# An antibody interface with a nucleotidyl transferase domain

The target is a protein containing a polymerase nucleotidyl transferase domain. The site spans helical residues from K3 to Y22 and from T60 to L72, together with loops around P40 and G73. The binder is an antibody Fv, with heavy (HC) and light (LC) chains each numbered sequentially. Its residues always carry a chain label, and unlabelled residues are the target's. However plausible they look, all structures and binding effects here are computed, not measured.

Target sequence: MTKIEKIKTRLREQVSYLKKQYHIKTLGIFGSYVRGEETPNSDLDILVEFESEYHFGLLTFCRLENYLSDLLGVQVDLVMKDSLKPKIGEQILSEVIYL

Starting design: VH: EVQLQQSGAELVKPGASVKLSCTASGFDDDFYRFHWVKQRPEQGLEWIGRINIGKGETKYDPKFQGKATITADTSSNTAYLQLSSLTSEDTAVYYCARFLSAGYWGQGTTLTVSS VL: DIVLTQSQKFMSTSVGDRVSVTCKASQNVFILIAWYQQKPGQSPKALIYSGSIRASGVPDRFTGSGSGTDFTLTISNVQSEDLAEYFCQQIGSIPPTFGGGTKLEIK

Predicted structure:
């Protein structure tokens, strides 16, 4: 089983609980892991979109990121879909694998 | 088989330093992060810190800054915990661990600080 | 730091019983709670993570519940091998912190 398949499996085990508790609309992976270009120094890029009107502070966001890093055994870079700049956002959305 | 193999028990004098080790083997993924945890009989579990082995980045509980130094050797998949200026309060069992879904803890290393 | 309080330090039960170990967090930790079992003379073993997901190989009689600040580990149909100390842990916040533990004795 490849690294990306193991990561997808572990994340899928959590996805329904995470979506419910954090009011997550969509959750996906992108970046070097999806392209098979990761190195030992690569972060796992996770794209998240929250339900409308749900809001929580930066501290809670950082806690979720750190938790996912331990859960998946790799440094997670958690990215809010709403924070994407247009140019970079198009690249990310073209490769993202939604869970 | 998956293992976190820790170095053997240590008996040391106050004021000395000690370096404990933890080697990961048998994992079918990259073992990316080592946690160190202190346990004393009536005081439970205390997180000391962790290291991200690929990046060498460390984080510590403020209580252990200056006391603990965590390092790693990526080629041998080994993490180290150095404890300095030892006192009787450092007498404990020290664990290395991976948290959550595949939560693997080493067998523990007993450190005894005695005059 | 996020303090985890396990209000009962000791619990006594019999084989076949149902017991609940509680854990209260000083702040909302959502579902970012894990539960560990530590048998005498052994290292901790993961039971539950993400509030309610059983770790690999953990029997169905161990269940986790709760979210936010109040969490429960329930052991149904207690077995003699469940003699252990049980800890909760929050992992998201740095430093990760542990509950003080609950020692379960089997009559």

## The heavy-chain loops

The first variant changes HC D to Y at position 29, and predicted affinity rises. A salt bridge to R10 gives way to packing against K6, suggesting that a ring along the lysine's hydrocarbon stem is worth more here than the charge pair. HC Y29 enters the working design.

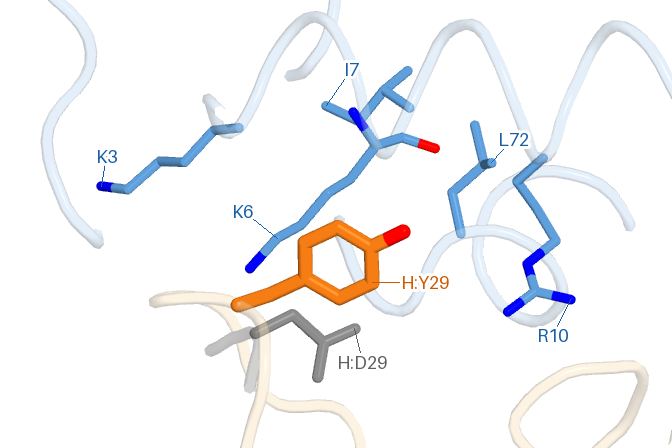
HC D to Y at position 29 near target K6 and R10, with the old side chain gray, the new one orange and target residues blue. Only one of the repeated predictions is pictured each time, with dashes for its possible hydrogen bonds; the text counts only contacts that most of the models share.

Combining HC G to T at position 54 with HC L to I at position 100 ranks lower. HC T54 turns a marginal contact into packing and a hydrogen bond with the P40 backbone, while HC I100 still meets Y67, D70 and L71. Elsewhere, HC R50 gains a bond to N66, but HC Y29 loses K6, HC N52 loses Q75 and LC I94 loses N66. These losses may outweigh the gains, and neither edit is kept.

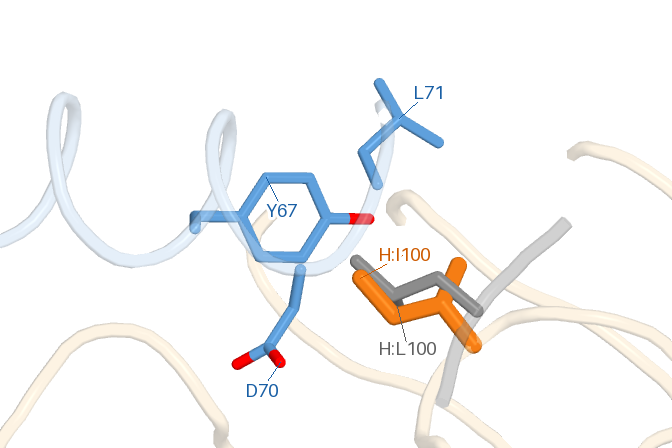
HC L to I at position 100, with target Y67, D70 and L71.

With HC R to N at position 33, the design comes out far behind in the prediction. The arginine hydrogen-bonds to N66 and Q75, lies against S69 and forms a salt bridge with D70. Asparagine yields no reliable complex, perhaps because it supplies neither that reach nor much nonpolar surface.

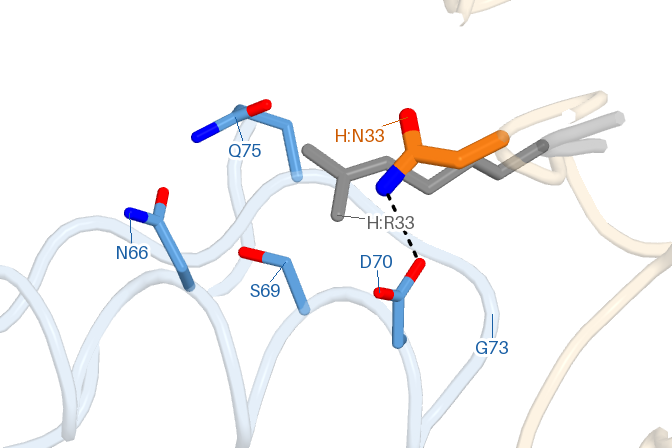
HC R to N at position 33, with target N66, S69, D70 and Q75.

## The central helix and its flanks

Predicted affinity falls sharply for HC S to T at position 101 together with LC L to F at position 32. In the working design, HC S101 grazes R10 and L71, and LC L32 rests on Y67. The variant cannot be placed with confidence. A ring might crowd Y67, but the edits are not separated.

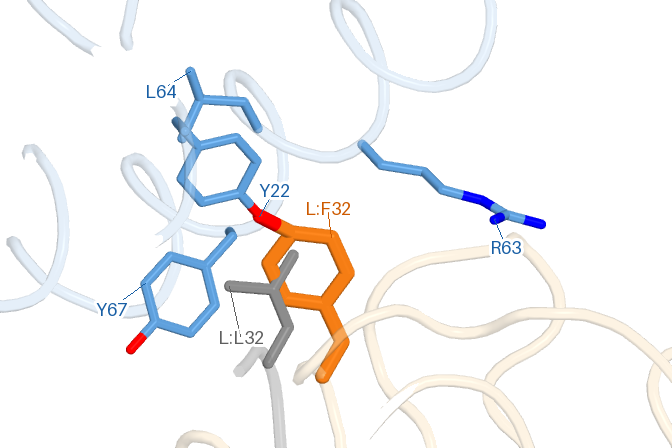
LC L to F at position 32, with target Y22, R63, L64 and Y67.

The same HC S to T at position 101, now paired with LC F to W at position 30, ranks lower. HC T101 makes fuller contact with R10 and L71, so threonine can fit here. LC W30 keeps Y22 and T60 but exchanges Q21 and F56 for Y54. Several contacts form elsewhere and LC I94 loses N66, leaving no clear cause for the decline.

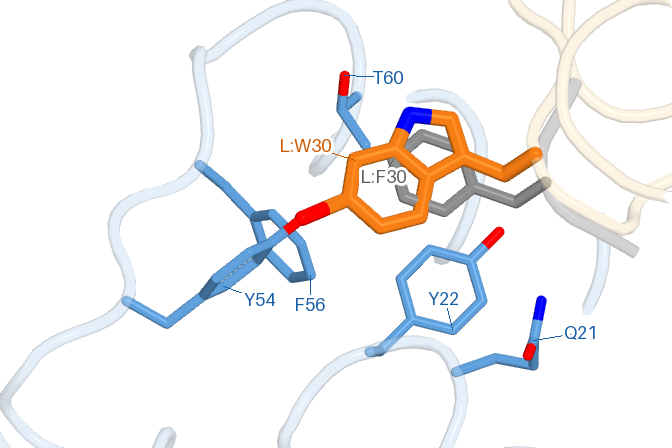
LC F to W at position 30, with target Q21, Y22, Y54, F56 and T60.

A variant carrying HC N to S at position 52 and HC L to F at position 100 ranks far lower, without a dependable binding orientation. HC N52 normally bonds to Q75, and HC L100 sits against Y67, D70 and L71. Serine may be too short, or phenylalanine too bulky for the helix surface.

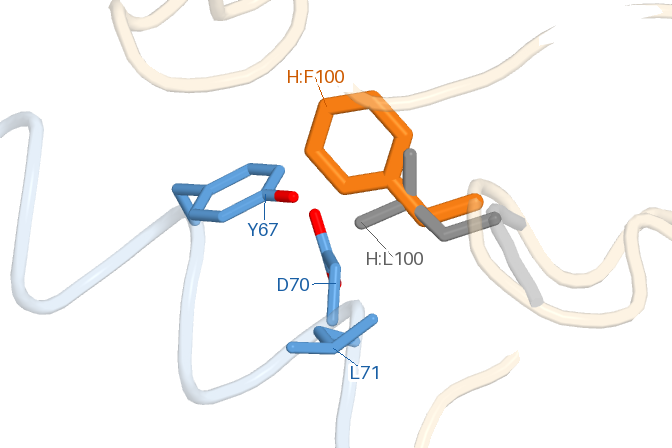
HC L to F at position 100, with target Y67, D70 and L71.

## The second and third loops

Changing HC K to Y at position 55 and LC S to M at position 50 makes predicted affinity fall steeply. The lysine lies along N41 and pairs with D43, while the serine hydrogen-bonds to Q14 and Y67. No trustworthy complex emerges, plausibly because tyrosine lacks the positive charge and methionine the hydroxyl.

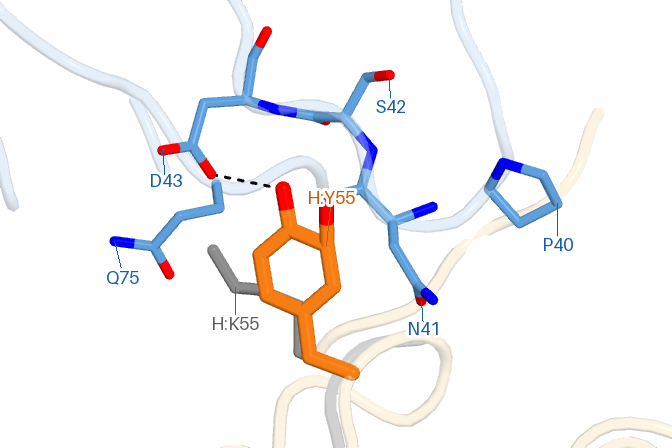
HC K to Y at position 55, with target N41, D43 and Q75.

HC E to S at position 57 with LC I to L at position 94 also comes out far behind in the prediction. HC S57 gives up a faint contact with Q75, and LC L94 only brushes N66, where isoleucine fits closely. LC I91 loses Y67, while HC R33 gains G73. Such modest shifts do not readily explain so large a drop.

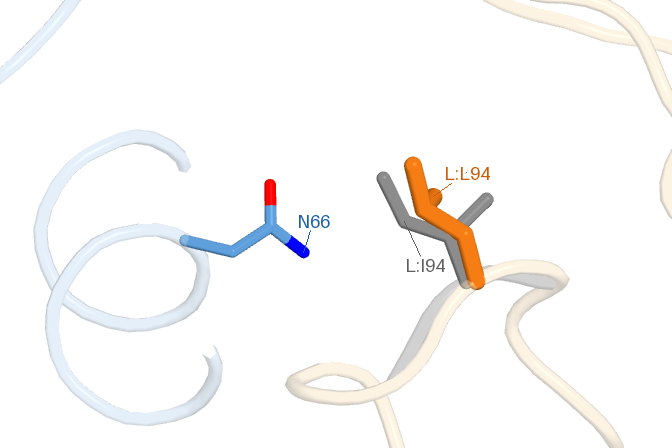
LC I to L at position 94, with target N66.

Next come HC R to L at position 33 and LC S to R at position 52, and the pair ranks higher. HC L33 surrenders arginine's hydrogen bonds and salt bridge but covers S69, D70 and G73. LC R52 turns a glancing contact with Y17 into packing and a hydrogen bond. HC N52 loses its bond to Q75, and LC I91 its bond to N66. HC position 33 thus appears not to need charge, and leucine may offer nonpolar surface that asparagine lacks. Both edits join the working design, with the credit undivided.

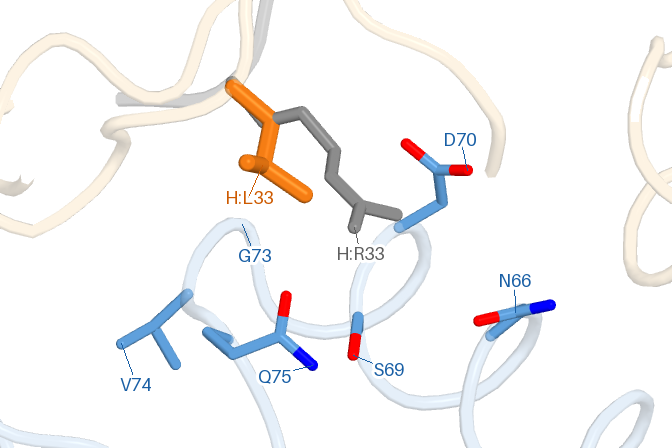
HC R to L at position 33, with target N66, S69, D70, G73 and Q75.

## Around G73 and Y17

Predicted affinity falls a long way with HC D to L at position 30 and HC Y to F at position 32. HC L30 trades slight contacts with K3 and V74 for packing against I7. HC F32 merely skims G73, losing tyrosine's contacts with P40 and V74 and its backbone bond to G73. HC F31 also leaves L72 and G73, suggesting that one or both edits unseat the loop.

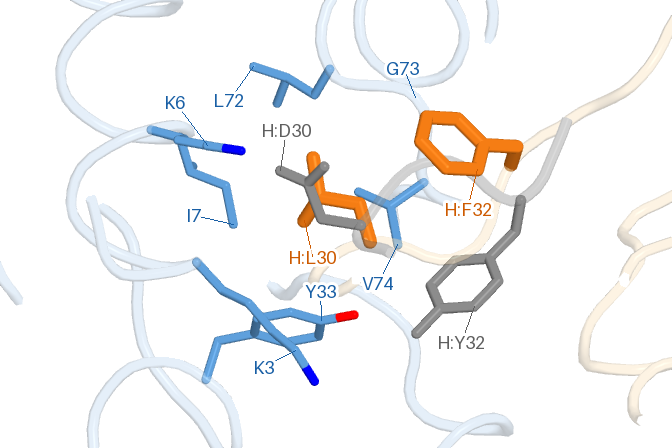
HC Y to F at position 32 and HC D to L at position 30, with target K3, I7, G73 and V74.

HC F to D at position 31, with LC R to S at position 52, leaves the ranking about level. HC D31 retains only traces of the ring's contacts with R10, L72 and G73, and LC S52 hardly reaches Y17. HC K55 gains Q75. Unless the effects cancel, neither original side chain seems essential. The working design stays unchanged.

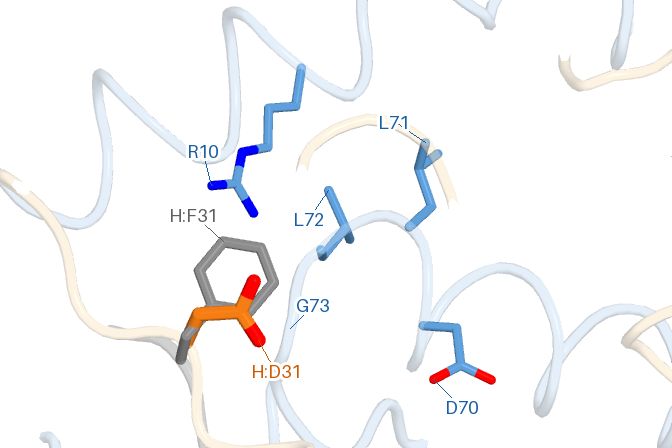
HC F to D at position 31, with target R10, L72 and G73.

Predicted affinity holds roughly steady for LC R to F at position 52 plus LC I to N at position 94. LC F52 lies against Y17 without the hydrogen bond, and LC position 94 remains at the fringe of N66. Both positions look tolerant in this setting, and neither edit is adopted.

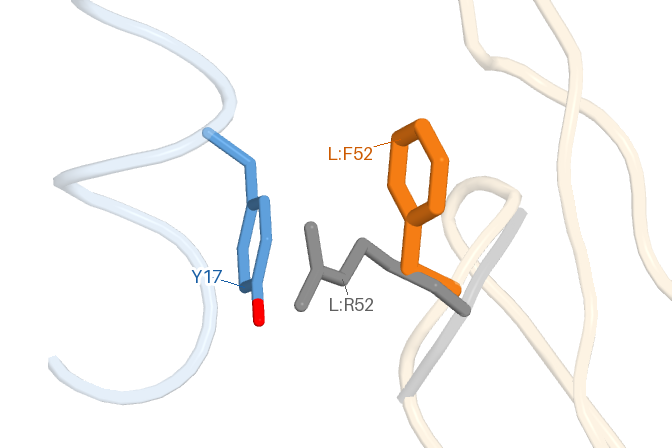
LC R to F at position 52, with target Y17.

Alone, HC Y to I at position 32 ranks far lower. Isoleucine keeps P40 and the backbone bond to G73 but loses V74. HC F31 again leaves L72 and G73, and HC R98 approaches the like-charged R10. Both replacements of HC Y32 lose V74, so the full tyrosine side chain may help seat this loop.

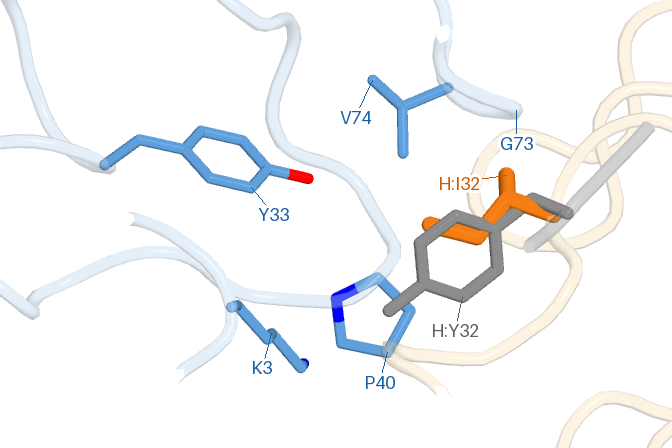
HC Y to I at position 32, with target P40, G73 and V74.

## Across both chains

When HC K to Y at position 55 accompanies LC I to H at position 53, the variant ranks far lower and has no credible docked structure. The lysine engages N41 and D43, and the isoleucine covers Q14 and Y17. Two poor results with HC Y55 point toward a need for the charge pair, although that edit is never tested alone.

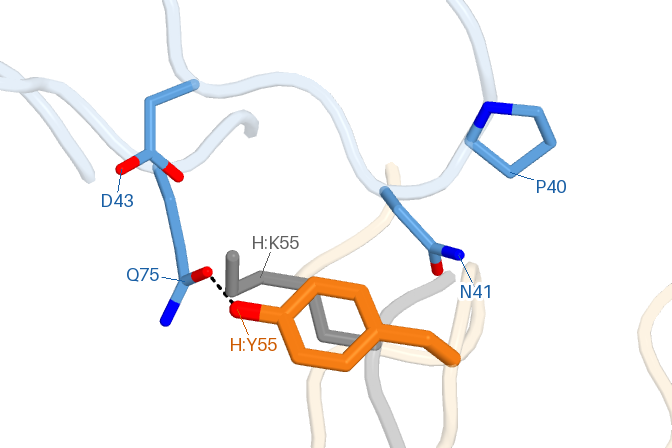
HC K to Y at position 55, with target P40, N41, D43 and Q75.

The single edit LC G to A at position 92 comes out far behind in the prediction. Glycine bonds to N66 through its backbone, whereas alanine leaves the binding arrangement uncertain. Even a methyl group may crowd the helix or disfavor the backbone shape this bond needs.

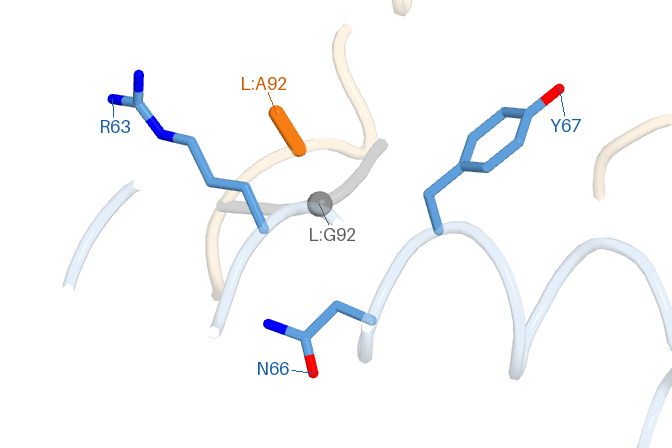
LC G to A at position 92, with target R63, N66 and Y67.

With HC F to H at position 31 and LC G to A at position 51, predicted affinity rises. HC H31 keeps G73 but releases R10 and L72, while LC position 51 has no persistent target contact before or after. HC Y29 now reaches L72, HC S101 meets R10 and HC K55 meets Q75. The smaller ring may let its neighbors settle, or alanine may steady its own loop. Both edits are kept.

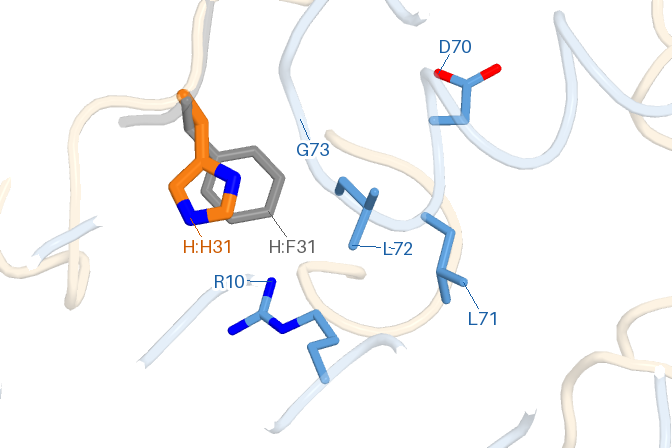
HC F to H at position 31, with target R10, L72 and G73.

## What the target wants

The best design overall carries HC Y29, HC H31, HC L33, LC A51 and LC R52. It ranks far higher than the start, and its interface is predicted with confidence.

Final design: VH: EVQLQQSGAELVKPGASVKLSCTASGFDYDHYLFHWVKQRPEQGLEWIGRINIGKGETKYDPKFQGKATITADTSSNTAYLQLSSLTSEDTAVYYCARFLSAGYWGQGTTLTVSS VL: DIVLTQSQKFMSTSVGDRVSVTCKASQNVFILIAWYQQKPGQSPKALIYSARIRASGVPDRFTGSGSGTDFTLTISNVQSEDLAEYFCQQIGSIPPTFGGGTKLEIK

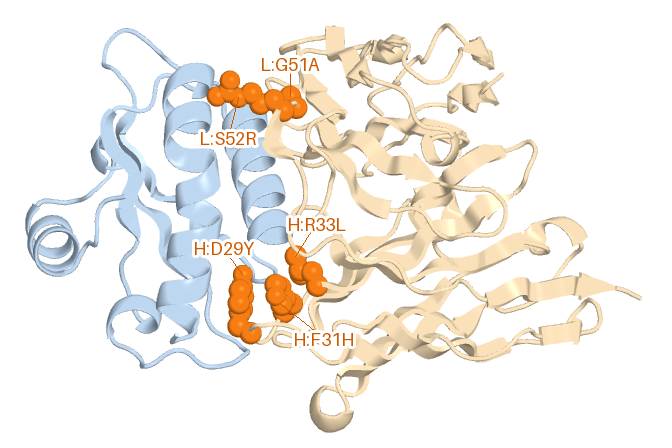
The whole final complex, with the target pale blue, the binder pale orange and side chains that differ from the start as orange spheres.

The predictions favor tyrosine at HC position 29, against K3, K6, I7 and L72, and at HC position 32, against P40 and V74. Along the central helix, they favor compact nonpolar side chains: HC L33 over S69 and D70, HC L100 over Y67 and L71, and LC L32 against Y67. LC position 92 should remain glycine, bonding to N66. With less certainty, they support a positive HC K55 beside D43 and a small, polar LC S50 between Q14 and Y67. HC position 31 and LC position 52 appear more permissive.

The clearest choices to avoid are isoleucine at HC position 32, asparagine at HC position 33 and alanine at LC position 92. Larger rings at HC position 100 or LC positions 30 and 32 are also suspect, though tested only in pairs. Overall, the predictions favor a close fit that preserves the backbone bonds to G73 and N66, and extra contacts alone do not ensure a higher rank.